# Designing a nanobody against a Tox-MPTase4 domain protein

The target is a Tox-MPTase4 domain-containing protein from Enterobacterales.

Target sequence: MGIYGETAVAVASNFIYGQSPQECWEHEITHFTSSKESRRKGCPKSAFLGLCQDGYVKDVPKGNYLPPDSPNKKYAIAAAERLLSEPTRKYSKSDLWKKATEHFDEAAKNQNGQMDVVLALKDAGLLQKPD

Starting nanobody, numbered sequentially rather than by an antibody scheme: QLQLVESGGGLVQPGGSLRLSCAASGFGSKISAMAWVRQPHGKGLEYIATIIADGSYTWYSDSVKGRFTISRDNAKNTLYLQMNSLKPEDTAMYYCAKTRYLRGGQFEIEYKGQGTQVTVSS

Predicted complex (target, then binder):
Amino acid sequence: MGIYGETAVAVASNFIYGQSPQECWEHEITHFTSSKESRRKGCPKSAFLGLCQDGYVKDVPKGNYLPPDSPNKKYAIAAAERLLSEPTRKYSKSDLWKKATEHFDEAAKNQNGQMDVVLALKDAGLLQKPD
Amino acid sequence: QLQLVESGGGLVQPGGSLRLSCAASGFGSKISAMAWVRQPHGKGLEYIATIIADGSYTWYSDSVKGRFTISRDNAKNTLYLQMNSLKPEDTAMYYCAKTRYLRGGQFEIEYKGQGTQVTVSS
Repeated sequence: MGIYGETAVAVASNFIYGQSPQECWEHEITHFTSSKESRRKGCPKSAFLGLCQDGYVKDVPKGNYLPPDSPNKKYAIAAAERLLSEPTRKYSKSDLWKKATEHFDEAAKNQNGQMDVVLALKDAGLLQKPD
Repeated sequence: QLQLVESGGGLVQPGGSLRLSCAASGFGSKISAMAWVRQPHGKGLEYIATIIADGSYTWYSDSVKGRFTISRDNAKNTLYLQMNSLKPEDTAMYYCAKTRYLRGGQFEIEYKGQGTQVTVSS
């Protein structure tokens, strides 16, 4: 589990109702890396917040956590839906990324931590289908 | 004003059962992951069972797996440990703990109660 997967699990696991998931992410990632560039990376953070926004993360309420038009939200949700529909199937990051992006016209060449987040949440039992 | 209060301990014969309760207060509107830990006399703390905030995932140490069941009632802010098929080696002080995710699937104790004694002997 990489630094972005660890951060996602830490935010969801330690979440207290009323906190900002964005601020929690910015706090928790400091436990897993000292690199300022890694701490600022937008793709995995947007993937996590997008999942939270639409109710895919246990213990984090739905909300408006992202600015409009966040493509990483779409990629994360597509990956999460695939994992939830096939709960026993194992995916590599690259295989999951290919499945998550195959129906979009975007030139998303390589995943950049988004699948780390989705896979880590699934493996920790923190991913859920929204009601 | 965070409090964890354990109850339900006592003396029981081998093979018997006990149910421990832990009342949580002062944690706000949502309690996080919780654990039961135990300390045999003169020994260190042992994690025996954990449960995440919504109760959908549990973990048990090999020493209690199949005999103990952790559960929670979030409406009452209460944690439970059902202990069956008790053995003399289960004799210990039992503590309820609020945990925090640290890394690599590991949790640390943030708050621990005063404990309830469980003694298993003939």

Every structure described here, and every gain, loss or tie, is computed rather than measured.

## Step 1: Positions 32 and 54

Q: What happens when the binder takes S to F at position 32, in its first binding loop (CDR1), and D to S at position 54, in its second (CDR2)?

A: Predicted affinity rises, and the pair becomes the baseline. D54 sits close to target D59, one negative charge against another, whereas S54 hydrogen-bonds to D59 through side chain and backbone. The binder's new F32 only grazes target F15 and I16. Relief of repulsion is the likelier explanation, though neither change is tested alone.

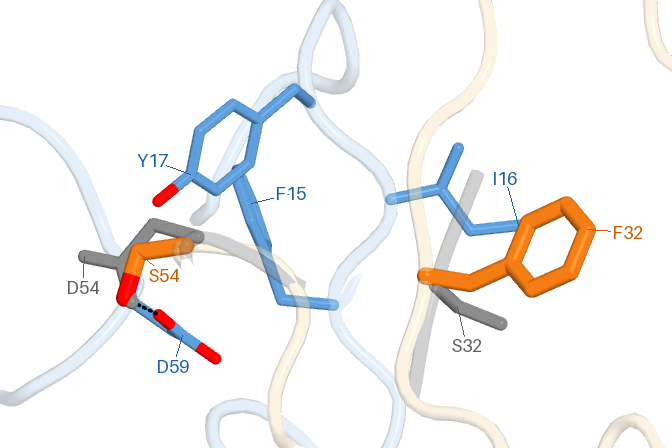
D to S at position 54 and S to F at position 32 near target F15, I16 and D59, with the old binder overlaid on the new pose (old side chains gray, new orange, target blue). The close-ups each come from a single predicted structure, whose polar contacts are dashed; a bond that most other predictions lack is treated as absent in the text.

## Step 2: Positions 30 and 100

Q: What about K to R at position 30, in CDR1, with R to Y at position 100, in the third loop (CDR3)?

A: The calculation disfavors the pair, so the baseline stays. Binder K30 rests against target I16, while R100 forms a salt bridge with target E28 and a hydrogen bond to H31. The variant cannot be placed reliably, leaving its contacts unknown. Tyrosine has no positive charge to offer E28, which may contribute.

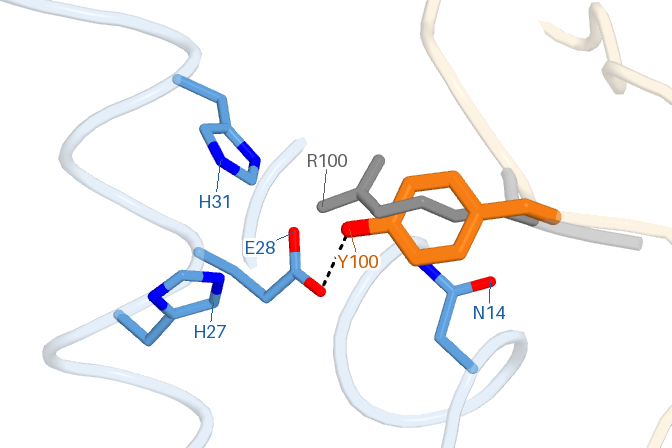
R to Y at position 100, with target N14, H27, E28 and H31.

## Step 3: Position 31

Q: How does I to N at position 31, in CDR1, fare?

A: This variant is predicted to bind more weakly and is set aside. Isoleucine brushes target F15, I16 and Y17; asparagine keeps only faint contact with F15 and Y17. A polar amide may suit this greasy patch less well in the current baseline, but such light contacts are thin evidence.

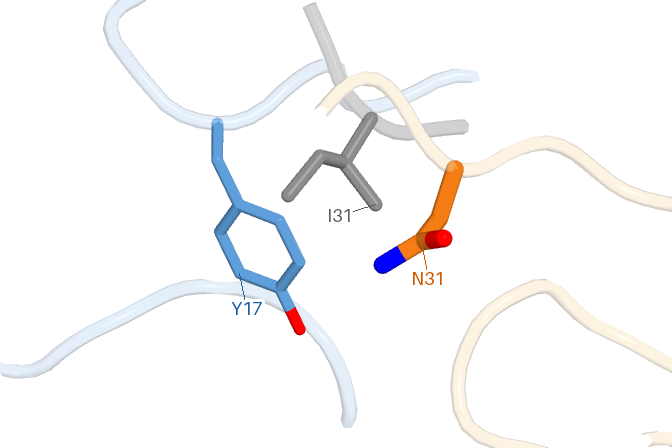
I to N at position 31, beside target Y17.

## Step 4: Positions 103 and 104

Q: What follows from R to H at position 103 and G to K at position 104, both in CDR3?

A: Predicted affinity falls sharply, and neither change is kept. In the baseline, R103 lies against target F32 and hydrogen-bonds to the backbone of target H31, while the G104 backbone bonds to target E6. No dependable bound structure emerges for the variant. Histidine may lack arginine's reach, or lysine may disturb the loop.

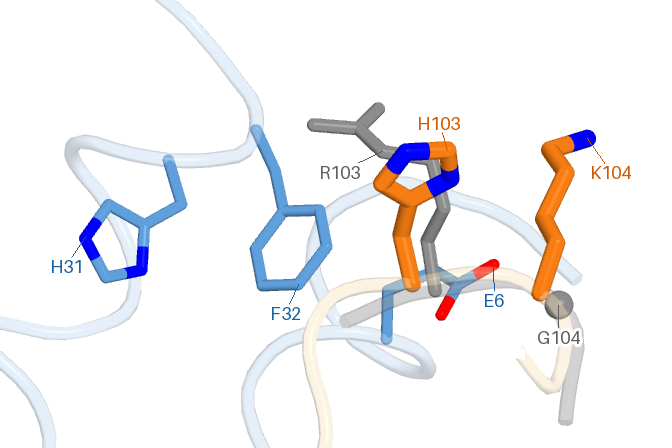
R to H at position 103 and G to K at position 104, with target E6, H31 and F32.

## Step 5: Positions 31, 52 and 57

Q: What if I to N at position 31 comes with two CDR2 changes, I to L at position 52 and Y to T at position 57?

A: The trio is predicted to stabilize the complex greatly and becomes the baseline. Where I52 contacts target K58 and D59, L52 contacts S13 and D59. Y57 hardly reaches target K58, but the smaller T57 settles against target L126. Binder N31 takes over from K30 against target I16, and R100 loses its hydrogen bond to target H31.

Since N31 alone is disfavored, a better fit of CDR2 probably drives the gain, although the changes may depend on one another.

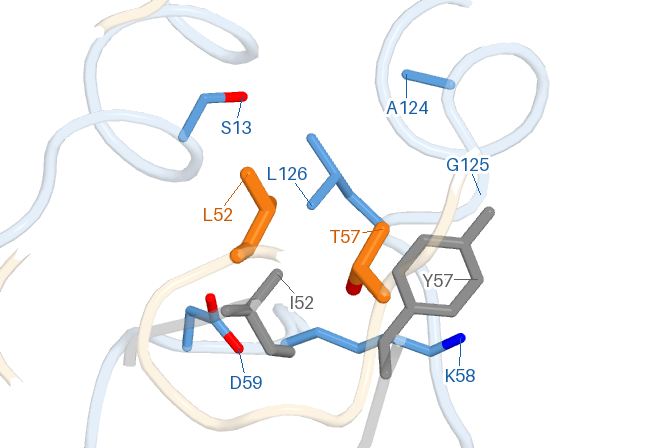
I to L at position 52 and Y to T at position 57, with target S13, K58, D59 and L126.

## Step 6: Positions 57 and 107

Q: How does the model respond to T to R at position 57 and F to R at position 107, in CDR3?

A: By the model, this design is less likely to bind, and the baseline holds. R57 reaches target G125 and hydrogen-bonds to the A124 backbone, but it leaves L126 and brings a positive charge near target K58. R107 only skims target S13, which F107 packs against. Repulsion and poorer packing plausibly outweigh the new contacts.

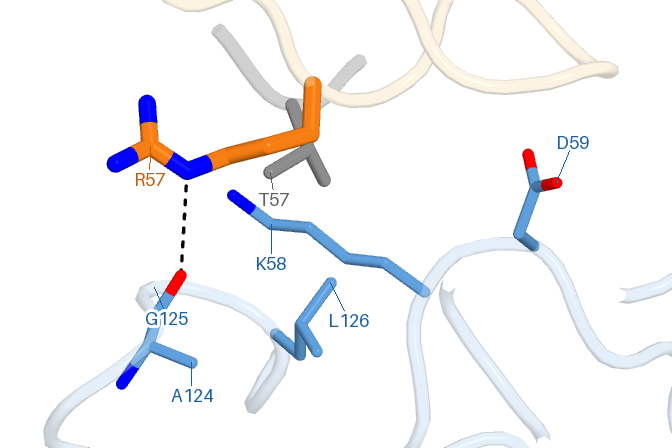
T to R at position 57, with target K58, A124, G125 and L126.

## Step 7: Positions 54, 102 and 103

Q: What comes of S to Y at position 54, L to Q at position 102 and R to W at position 103?

A: The set is predicted to destabilize the complex and is dropped. Y54 leans on target F15, Y17 and D59 but gives up serine's hydrogen bonds to D59. W103 still meets target F32, without arginine's bond to the H31 backbone, and position 102 stays at the margin. Although binder W59 gains contact with target A124 and L126, the added packing apparently does not repay the lost hydrogen bonds.

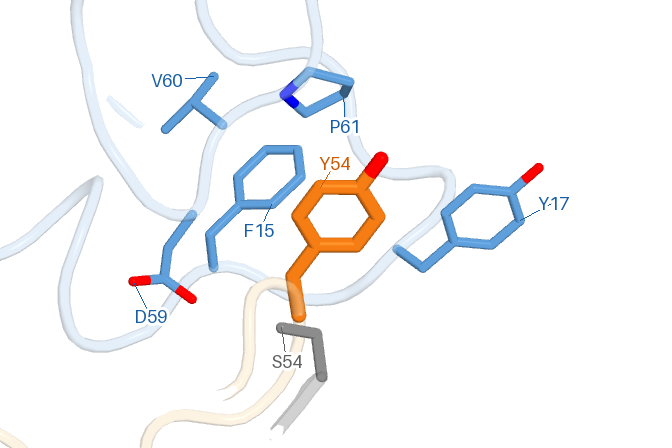
S to Y at position 54 near target F15, Y17 and D59, with the old binder overlaid on the new pose.

## Step 8: Position 33

Q: What does A to L at position 33, at the end of CDR1, do?

A: The nanobody is predicted to bind more tightly, so L33 joins the baseline. Alanine scarcely reaches target S13, while the longer leucine presses against it, probably filling a gap. The neighbors adjust too: binder K30 returns to target I16 and bonds to the Y17 backbone, and L52 picks up target L126. In exchange, binder N31 and F107 lose their packing on target I16 and S13, respectively.

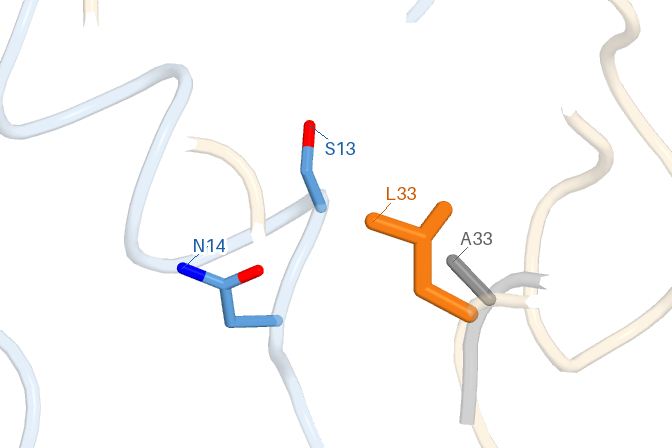
A to L at position 33, with target S13 and N14.

## Step 9: Positions 32, 54 and 101

Q: What is the effect of F to I at position 32, S to H at position 54 and Y to L at position 101?

A: The calculation strongly disfavors them, and none is carried forward. In the baseline, binder F32 touches target I16 and S54 bonds to target D59. Y101, in CDR3, lies along a target helix at V9, A10 and S13, hydrogen-bonding to E6 and, through its backbone, to N14. The variant's placement is too uncertain to show which change matters most.

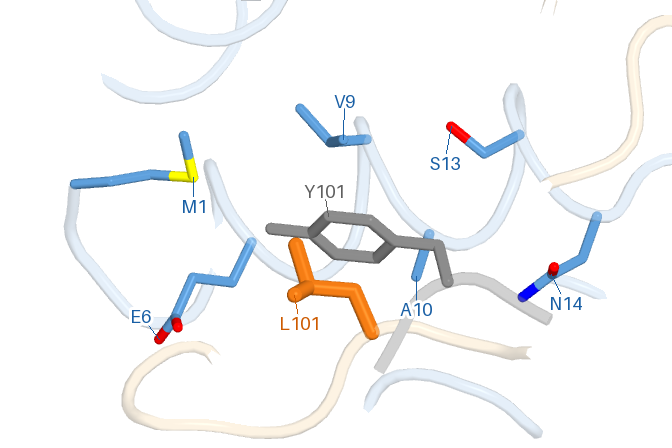
Y to L at position 101, with target E6, V9, A10, S13 and N14.

## Step 10: Positions 30 and 101

Q: How about K to I at position 30 with Y to I at position 101?

A: Predicted affinity drops steeply, leaving the baseline as it is. I30 makes no lasting contact where lysine engages target I16 and Y17. I101 keeps target S13 and the backbone bond to N14, but loses E6, V9 and A10. A short, branched side chain seems unable to cover the helix as the ring does, though the loss of K30 may share the blame.

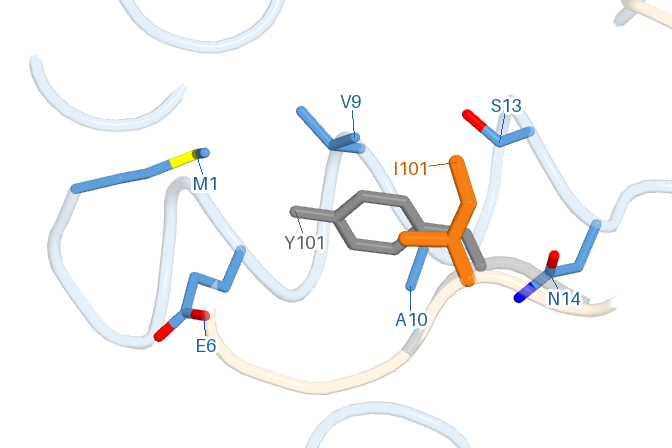
Y to I at position 101, with target E6, V9, A10, S13 and N14.

## Step 11: Position 59

Q: What happens with W to L at position 59, just past CDR2?

A: Weaker binding is predicted, so tryptophan stays. W59 covers target L126 and hydrogen-bonds to the backbone of A124. Leucine touches A124, but its side chain cannot donate a hydrogen bond. Nearby binder residues rearrange around target K58 and L126, and K30 loses its contacts. Tryptophan's pairing of a broad ring with an NH donor appears to suit this spot.

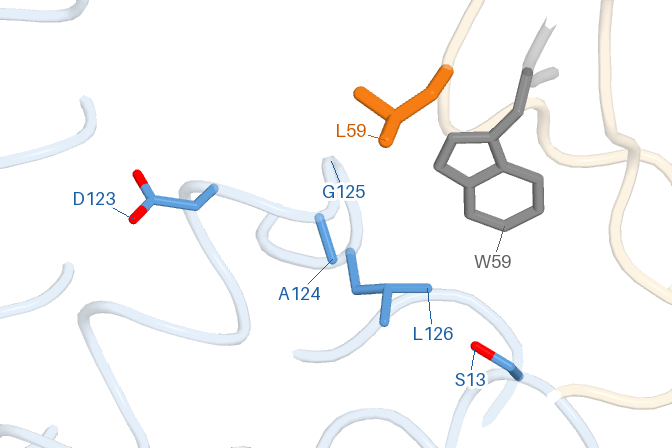
W to L at position 59, with target A124, G125 and L126.

## Step 12: Position 53

Q: Where does A to N at position 53, in CDR2, lead?

A: Predicted affinity is about level, and the baseline keeps alanine. N53 bonds to the backbone of target F15 and rests on D59, but alanine's backbone bond to D59 disappears. Elsewhere, binder T57 gains packing on target G125 and K30 loses its bond to target Y17. The trades seem to cancel.

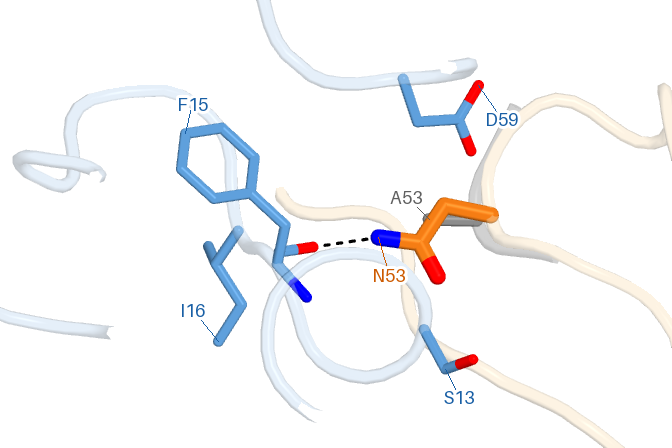
A to N at position 53, with target F15 and D59.

## Step 13: Position 101

Q: What does the calculation make of Y to G at position 101?

A: It predicts a severely destabilized complex, and Y101 is retained. Glycine has no ring to lay over target V9, A10 and S13 and no hydroxyl for E6, and the model finds no convincing way to seat the variant. This lone change points to the tyrosine as an anchor, although glycine may also loosen the loop.

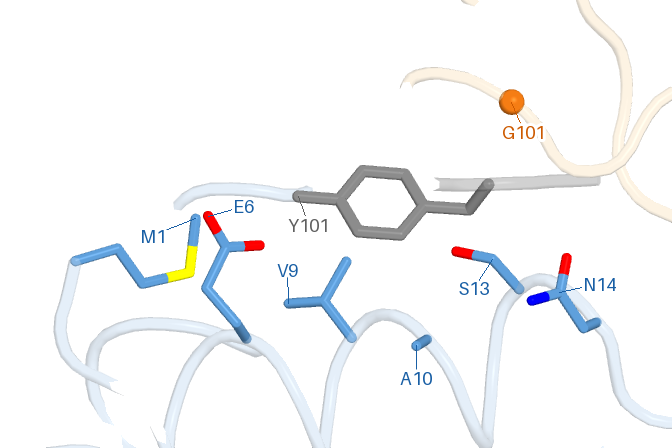
Y to G at position 101 near target E6, V9, A10 and S13, with the variant overlaid on the earlier design's pose.

## Step 14: Positions 101 and 103

Q: How do Y to F at position 101 and R to S at position 103 compare with the baseline?

A: The model rates the variant less likely to bind, and it is not adopted. F101 preserves the helix packing and the backbone bond to target N14, but lacks the hydroxyl for E6. S103 still touches target F32 without bonding to the H31 backbone, and binder K30 loses its bond to target Y17. With the packing preserved, the missing hydrogen bonds are the likely cost, though their shares cannot be separated.

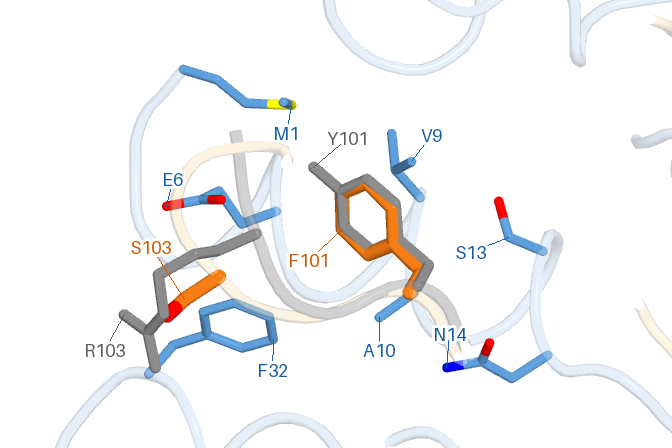
Y to F at position 101 and R to S at position 103, with target E6, V9, A10, S13 and F32.

## Step 15: Position 105

Q: What results from G to F at position 105, in CDR3?

A: The change is favored by the calculation and enters the baseline. Glycine has no stable contact here, whereas phenylalanine reaches target M1 and A124. Binder T57 also gains packing on target G125. The ring probably helps by burying more hydrophobic surface while leaving existing contacts intact.

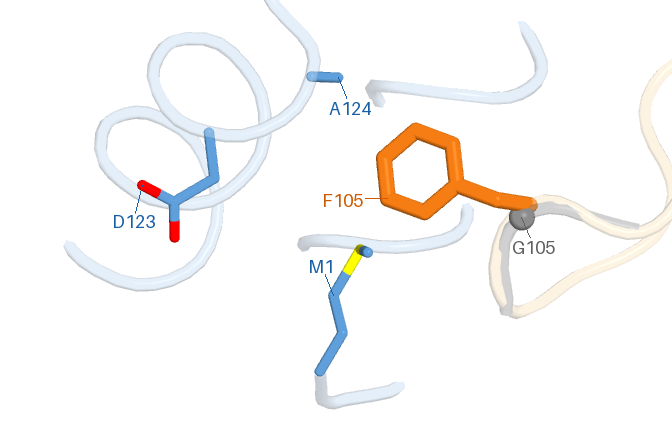
G to F at position 105, with target M1, D123 and A124.

## Step 16: Position 104

Q: What about G to D at position 104, next door?

A: Predicted binding is essentially unchanged, so glycine remains. The backbone hydrogen bond to target E6 survives, while aspartate puts a negative charge near that same glutamate. The side chain may be exposed enough for water to soften the repulsion.

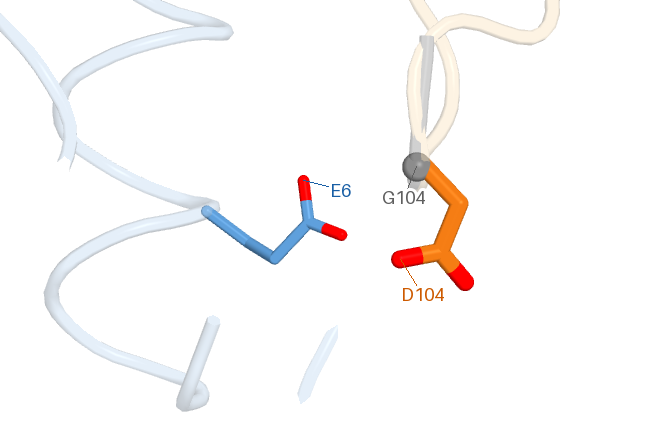
G to D at position 104, beside target E6.

## Step 17: Position 104

Q: And what does the longer acid do, with G to E at position 104?

A: The calculation shows no real preference, and the baseline stands. E104 likewise keeps the backbone bond while bringing its charge close to target E6. Together, the two acids suggest that this position works mainly through its backbone.

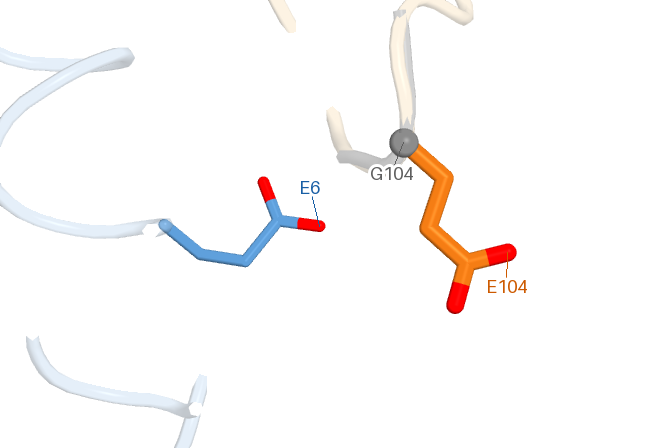
G to E at position 104, beside target E6.

## Step 18: Position 52

Q: How does L to K at position 52 play out?

A: The variant is predicted to bind far more weakly, and leucine stays. L52 nestles among target S13, D59 and L126. Lysine forms a salt bridge with D59 and bonds to the target's A12 backbone, but abandons S13 and L126. Binder A53 and S54 lose their backbone bonds to D59, although S56 gains a bond to it. The salt bridge probably cannot pay for burying a charge and disturbing that network.

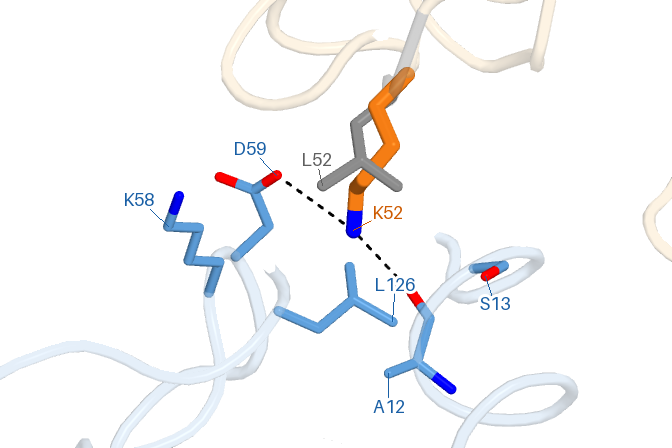
L to K at position 52, with target A12, S13, D59 and L126.

## The resulting design

The best design is the baseline from step 15, carrying N31, F32, L33, L52, S54, T57 and F105. It is predicted to bind far more tightly than the starting nanobody, and its interface is modelled with confidence.

Final sequence: QLQLVESGGGLVQPGGSLRLSCAASGFGSKNFLMAWVRQPHGKGLEYIATILASGSTTWYSDSVKGRFTISRDNAKNTLYLQMNSLKPEDTAMYYCAKTRYLRGFQFEIEYKGQGTQVTVSS

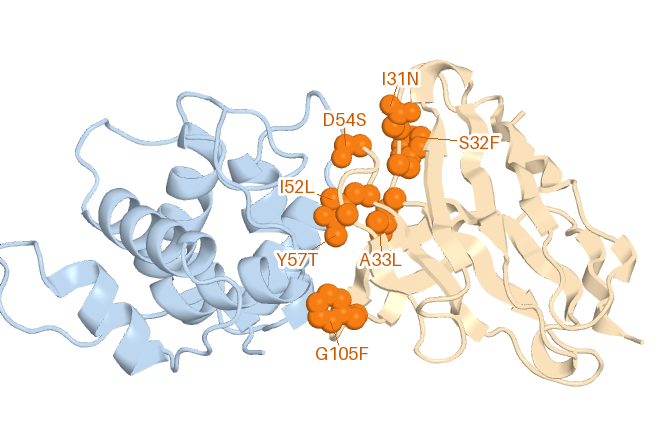
The whole final complex, with the target pale blue, the binder pale orange and side chains that differ from the start as orange spheres.

## What this target wants from a binder

In CDR3, the predictions favor tyrosine at position 101, with its ring on target V9, A10 and S13 and its hydroxyl at E6. Every variant replacing it fares worse. Arginines at 100 and 103 engage target E28, H31 and F32, though their replacements are tested only alongside other changes. Position 104 supplies a backbone bond and tolerates either acid, while phenylalanine at 105 extends the interface to target M1 and A124.

Around target D59, the model prefers uncharged partners: leucine at 52, the backbone of 53 and a small hydrogen-bonding serine at 54. Threonine at 57 and tryptophan at 59 hold the target's A124 to L126 stretch. In CDR1, leucine is favored over alanine at 33, and binder K30 and F32 rest against target I16.

The predictions argue against lysine at 52, an acid at 54, arginine near target K58, and trading established hydrogen bonds for packing alone.